Side-chain replacements in a minibinder against a family I36 peptidase inhibitor

The target is a peptidase inhibitor of family I36 from Acrocarpospora, or possibly one domain of it: MPGKWVRTALAVAAATVLLPAPANAATPCPFPGPLCLYDGPSFTGTVFTASALNPATGVCVDLTAHGWGGGRVKSAINRNTKTAVLYNSTNCTLSGPFQYIFPNQLVSPVGLTANSAYVY

The starting design is an 81-residue minibinder: DEMERHFKEVEGFQKMMEGFAKGKSMEETAREVVEMFKDDPELGEKFLAQNKGYAKKIQQPKMKAQFEEAFEVIEKLLAEQ

Predicted starting complex, target first:
């Protein structure tokens, strides 16, 4: 059997339960609240999710400490109500480029080599 | 300082997104954003310029249109200061 949800192509038959084609597979980042970072383009590959324990203040996440630095991040979706920021620095400083990811924005490709993220 | 101004710009975007989510008019949303920068009009002009740059890169048409419409009103209000 293929995996749980992708592996069934139910063809039309006499007693047809047509599963509507999934709306192009699962909606990417189907979680409320996190910043989702993907290591493939167009929200493919492995996902890393980040959110703050204290959403009022947010947190800087060092992506390199999680193995997600160095250009691994290729696409991003922000499911938070607050804007996330990707930084080239490892500590959410302005020593290099940065990129805003707005609430519910879908970004592919990410426009920098991200090494940290400020999330809520 | 640089980081403080950076996060005030982030707050400006957050104020915009709150207005959109609450269904406020674009004019009401823009006035609230401009009010944030009343004591630092150079930062307000920088916020506007950066916002225009980011709007060009938005791939989702509805979000792009919301940002572009908001910037037009913000630009008008800043010019009236």
């Amino acid at each position: 059997m293929p995996g749980k949800w992708v592996r069934t192509a139910l063809a039309v038959a006499a007693a047809t339960v047509l599963l509507p084609a999934p709306a192009n597979a699962a909606t990417p980042c189907p979680f409320p609240g996190p910043l989702c970072l993907y290591d493939g383009p167009s929200f493919t590959g492995t996902v890393f999710t980040a959110s703050a324990l204290n959403p009022a203040t947010g947190v800087c996440v060092d992506l390199t400490a999680h193995g997600w630095g160095g250009g691994r991040v290729k696409s991003a979706i922000n499911r938070n109500t607050k804007t996330a920021v990707l930084y080239n620095s490892t500590n959410c400083t302005l020593s290099g480029p940065f990129q805003y990811i707005f609430p519910n924005q879908l970004v592919s490709p990410v426009g920098l080599t991200a090494n940290s993220a400020y999330v809520y | 300082d640089e980081m403080e101004r950076h996060f005030k710009e982030v707050e400006g975007f957050q104020k915009m997104m709150e207005g959109f989510a609450k269904g406020k008019s674009m004019e009401e949303t823009a006035r609230e954003v401009v009010e944030m920068f009343k004591d630092d009009p150079e930062l307000g002009e920088k916020f506007l310029a950066q916002n225009k740059g980011y709007a060009k890169k938005i791939q989702q048409p509805k979000m792009k249109a919301q940002f572009e419409e908001a910037f037009e009103v913000i630009e008008k209000l800043l010019a009236e200061q």

All structures and effects on binding described here are inferred by computation, and none has been measured.

The first round changes V to I at binder position 10, in helix 1, and is expected to help greatly. Valine touches only the target's Y100, whereas isoleucine also reaches V85, another strand residue. The extra carbon probably fills out a hydrophobic contact, outweighing the loss of a contact between binder M3 and target T93. The variant becomes the parent sequence, the best design so far and the basis for further replacements.

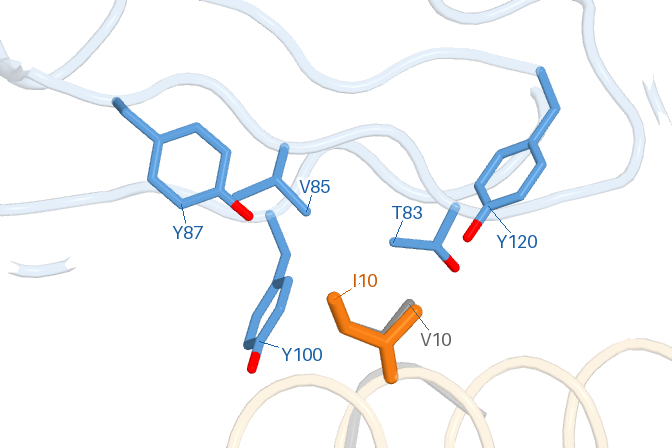
V to I at position 10 near target V85, Y87 and Y100, with the old side chain gray, the new one orange and target residues blue. Each close-up shows one of several predicted models, with close polar atoms joined by dashes; the text counts only contacts that most of the models share.

In round two, F to Y at position 13 is computed to be neutral. Both rings lie against target Y100 and F102 from helix 1, and the added hydroxyl finds no hydrogen-bonding partner on the target. The shared aromatic ring seems to be what matters, and F13 stays.

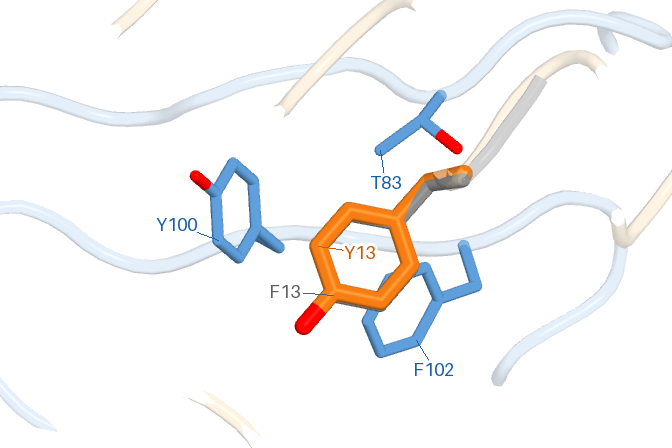
F to Y at position 13, with target T83, Y100 and F102.

Round three, Q to E at position 60, is expected to hurt severely. From a binder loop, Q60 hydrogen-bonds to the backbone of target N104 and L106 and rests against Q105 and L106. With glutamate, no reliable complex is predicted. Glutamate has nearly the same shape but is charged and cannot donate a hydrogen bond, which suggests that this stretch of backbone needs the amide. The parent sequence keeps Q60.

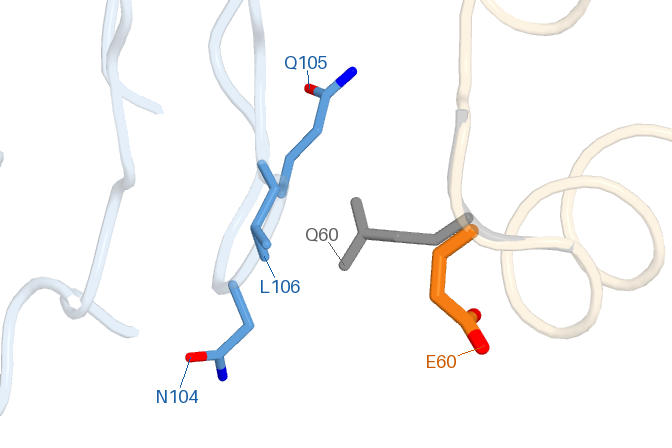
Q to E at position 60, overlaid on the parent's pose, with target N104, Q105 and L106.

Replacing I with Y at position 58 in round four is computed to be highly unfavorable. The isoleucine, also in a loop, sits against target F102, while the tyrosine variant has no dependable placement on the target. A long, rigid ring may not fit where a compact aliphatic group does. The replacement is dropped.

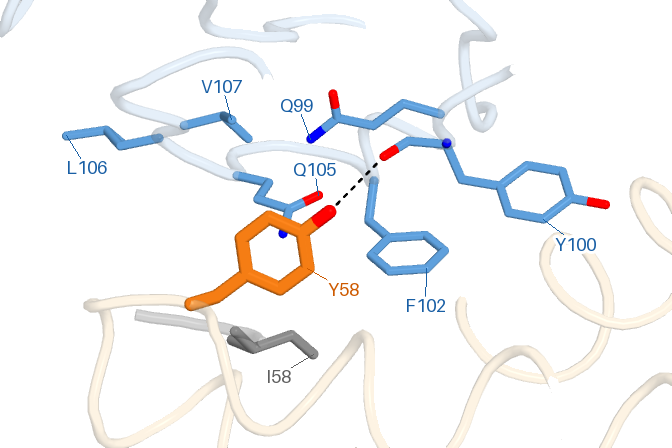
I to Y at position 58, with target Y100, F102, Q105 and their neighbors.

Round five brings K in place of Q at position 14, which is expected to hurt badly. In the parent sequence, this helix 1 glutamine leans on target K82 and hydrogen-bonds to the backbone of T83. The lysine variant yields no trustworthy pose. Losing the amide and placing a positive charge beside K82 could both contribute, and the change is not kept.

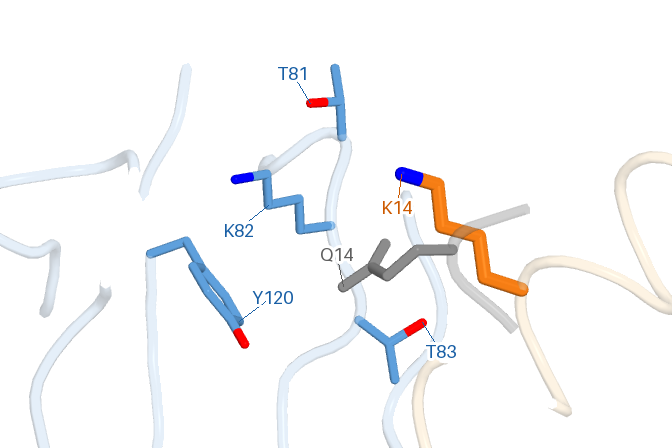
Q to K at position 14, with target K82, T83 and Y120.

For round six, Q to M at position 60, the computed effect is strongly unfavorable. The model can no longer place the binder with confidence. Methionine is neutral and of similar length, but cannot reproduce glutamine's hydrogen bonds to the backbone of target N104 and L106. Unwanted charge therefore cannot account for both results at this position, whereas the missing amide can. Q60 remains.

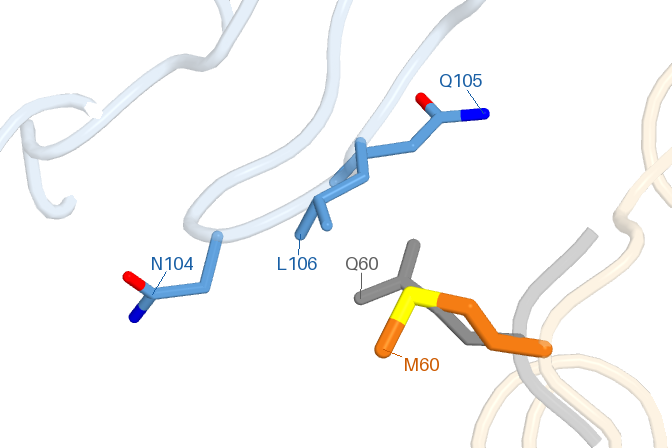
Q to M at position 60, overlaid on the parent's pose, with target N104, Q105 and L106.

The replacement in round seven, Q to N at position 14, is expected to help. Asparagine preserves the contact with target K82 and the hydrogen bond to the T83 backbone, and adds a hydrogen bond to the T83 side chain. Being one carbon shorter apparently positions the amide to engage the threonine more fully. N14 joins I10 in the parent sequence.

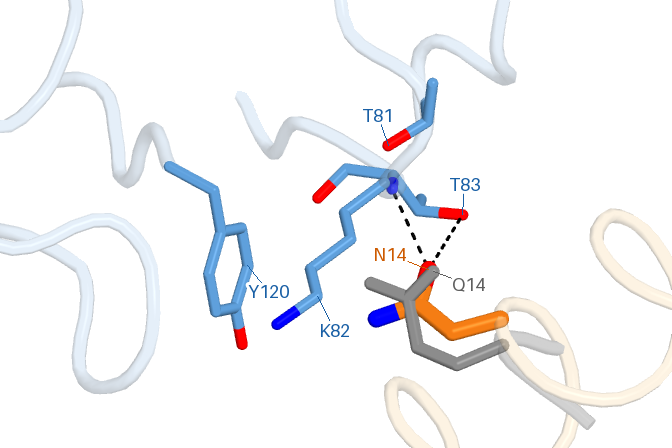
Q to N at position 14, with target T81, K82 and T83.

Round eight exchanges E for K at position 11 and is expected to make little difference. Neither side chain holds a lasting contact with the target, which probably explains why even a charge reversal is tolerated at this point on helix 1. The parent sequence is unchanged.

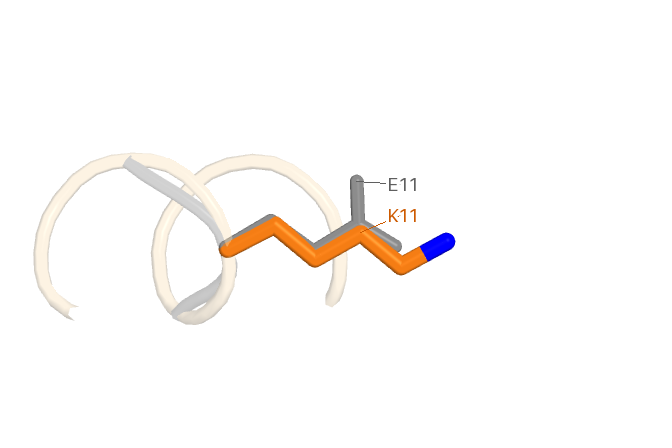
E to K at position 11, with no target residue near enough to be drawn.

F to R at position 67, in round nine, is computed to be unfavorable. The phenylalanine extends from helix 4 to meet target F102, and arginine still touches that ring. A flexible, charged side chain is presumably a poorer match for this nonpolar surface, so the persistence of a contact says little about its quality. F67 is retained.

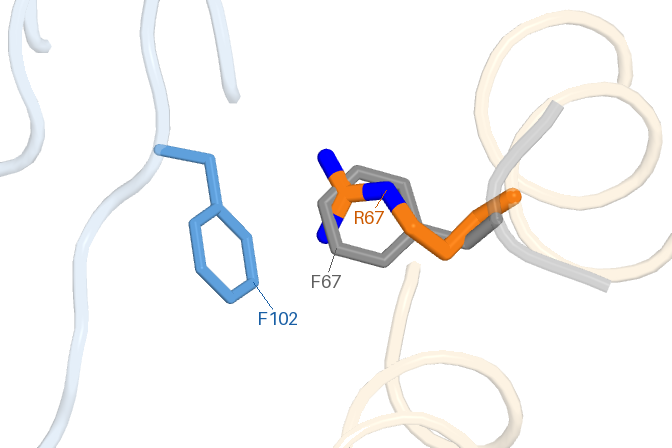
F to R at position 67, with target F102.

Round ten substitutes F for E at position 9, with an effect computed to be favorable. The helix 1 glutamate hydrogen-bonds to target Y100, whereas phenylalanine only grazes it. Meanwhile binder I10 regains its contact with Y100, which had lapsed in the parent sequence. The gain may come indirectly from better seating of the helix, since the new ring's own contacts do not explain it. F9 is carried forward.

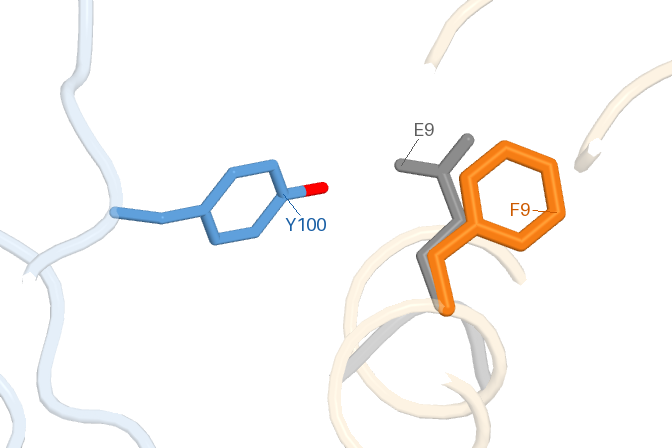
E to F at position 9, with target Y100.

In round eleven, N to D at position 51 is expected neither to help nor to hurt appreciably. Asparagine, in helix 3, makes only a marginal contact with target Y100. Aspartate settles against that tyrosine and hydrogen-bonds to it, but binder M17 loses a contact with target F102. The changes may offset each other, or the new bond may barely repay the cost of stripping water from a carboxylate. N51 stays.

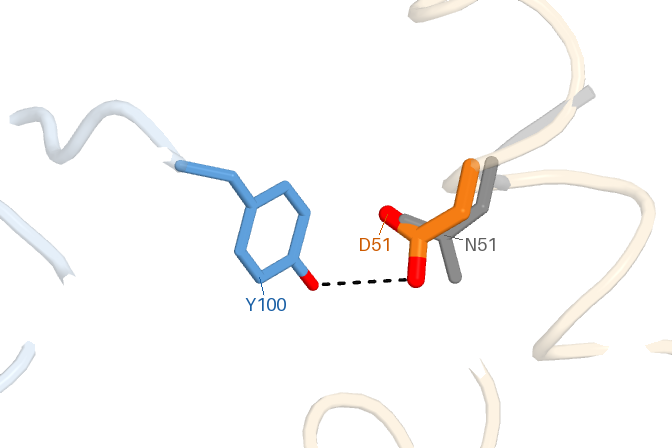
N to D at position 51, with target Y100.

Round twelve, F to W at position 67, is expected to hurt. Tryptophan meets target F102 as phenylalanine does, but the contact between binder M17 and F102 disappears. The larger ring may disturb the side chains gathered there. Together with the arginine result, this suggests that the site prefers a nonpolar group of phenylalanine's size, and the parent sequence keeps it.

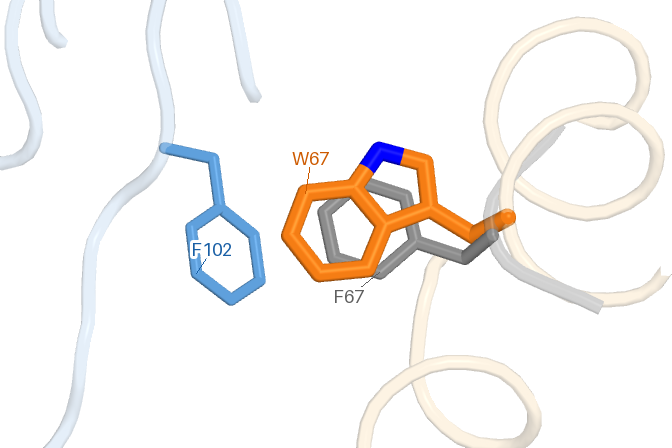
F to W at position 67, with target F102.

Changing Q to N at position 60 in round thirteen is computed to be very unfavorable. No convincing bound arrangement emerges, even though the amide is retained. On a shorter side chain, it probably cannot reach the backbone of target N104 and L106. The results with glutamate, methionine and asparagine together imply that both the length and the chemistry of glutamine matter, and Q60 is left in place.

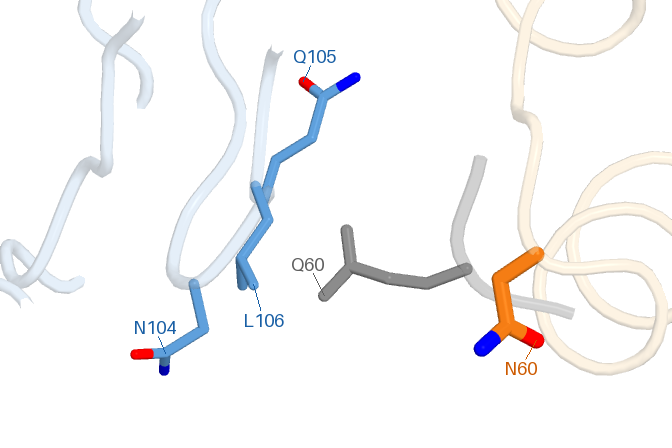
Q to N at position 60, overlaid on the parent's pose, with target N104, Q105 and L106.

With N to L at position 14, round fourteen is expected to hurt greatly. Leucine resembles asparagine in size and branching but cannot hydrogen-bond to either the backbone or the side chain of target T83, and the predicted pose becomes unreliable. As with lysine, removal of the amide is a plausible cause. The replacement is discarded.

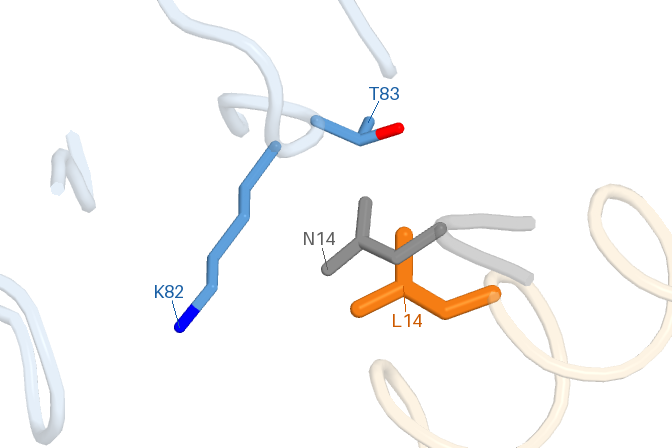
N to L at position 14, with target K82 and T83.

Round fifteen returns N to Q at position 14 and is computed to be strongly unfavorable. Asparagine's contacts with target K82 and T83 give way to an uncertain pose. The direction agrees with round seven, but the earlier contacts do not explain the severity, because glutamine supported a well-defined complex when binder position 9 was still E. The effect of a replacement may thus depend on the surrounding sequence. N14 is kept.

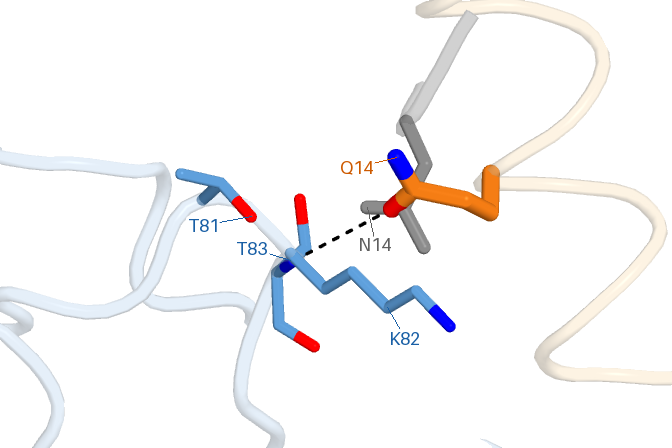
N to Q at position 14, with target T81, K82 and T83.

In round sixteen, K to R at position 57 is computed to be essentially neutral. Both side chains only brush target Q105 from helix 3. Exchanging one long, positive group for another at the margin of the interface apparently offers nothing new, and K57 remains.

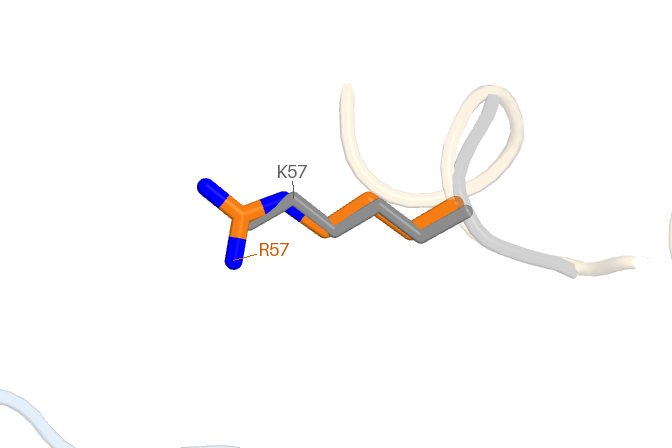
K to R at position 57, with no target residue close enough to be drawn.

The best design overall combines V to I at position 10, Q to N at position 14 and E to F at position 9. It has a confidently modelled interface and is predicted to bind far better than the starting design.

Its sequence is: DEMERHFKFIEGFNKMMEGFAKGKSMEETAREVVEMFKDDPELGEKFLAQNKGYAKKIQQPKMKAQFEEAFEVIEKLLAEQ

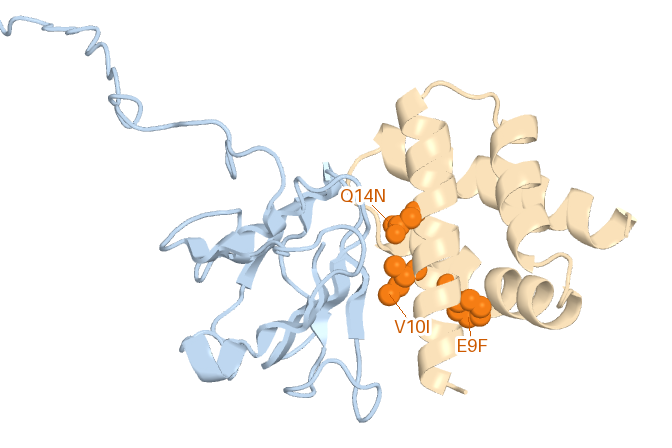
The whole final complex, with the target pale blue, the binder pale orange and the side chains that differ from the start as orange spheres.

For this target, the predictions favor well-fitted nonpolar side chains over V85, Y100 and F102. On the binder, that means isoleucine rather than valine at position 10, either phenylalanine or tyrosine at 13, isoleucine at 58 and phenylalanine at 67. Phenylalanine is also preferred to glutamate at 9, although it hardly touches the target. Binder M17 and Y54 add to this patch, H6 hydrogen-bonds to target Y87, Q59 bonds to the backbone of target S108, and E2, M3, F7 and M63 extend the interface, but none of these was varied.

The predictions also favor amides of the appropriate length, with asparagine at binder position 14 for target T83 and glutamine at 60 for the backbone of target N104 and L106. They argue against lengthening the former, shortening the latter, or giving either a charged or nonpolar substitute, and against tyrosine at 58 and arginine or tryptophan at 67. The replacements tried at binder positions 11, 51 and 57 are expected to matter little.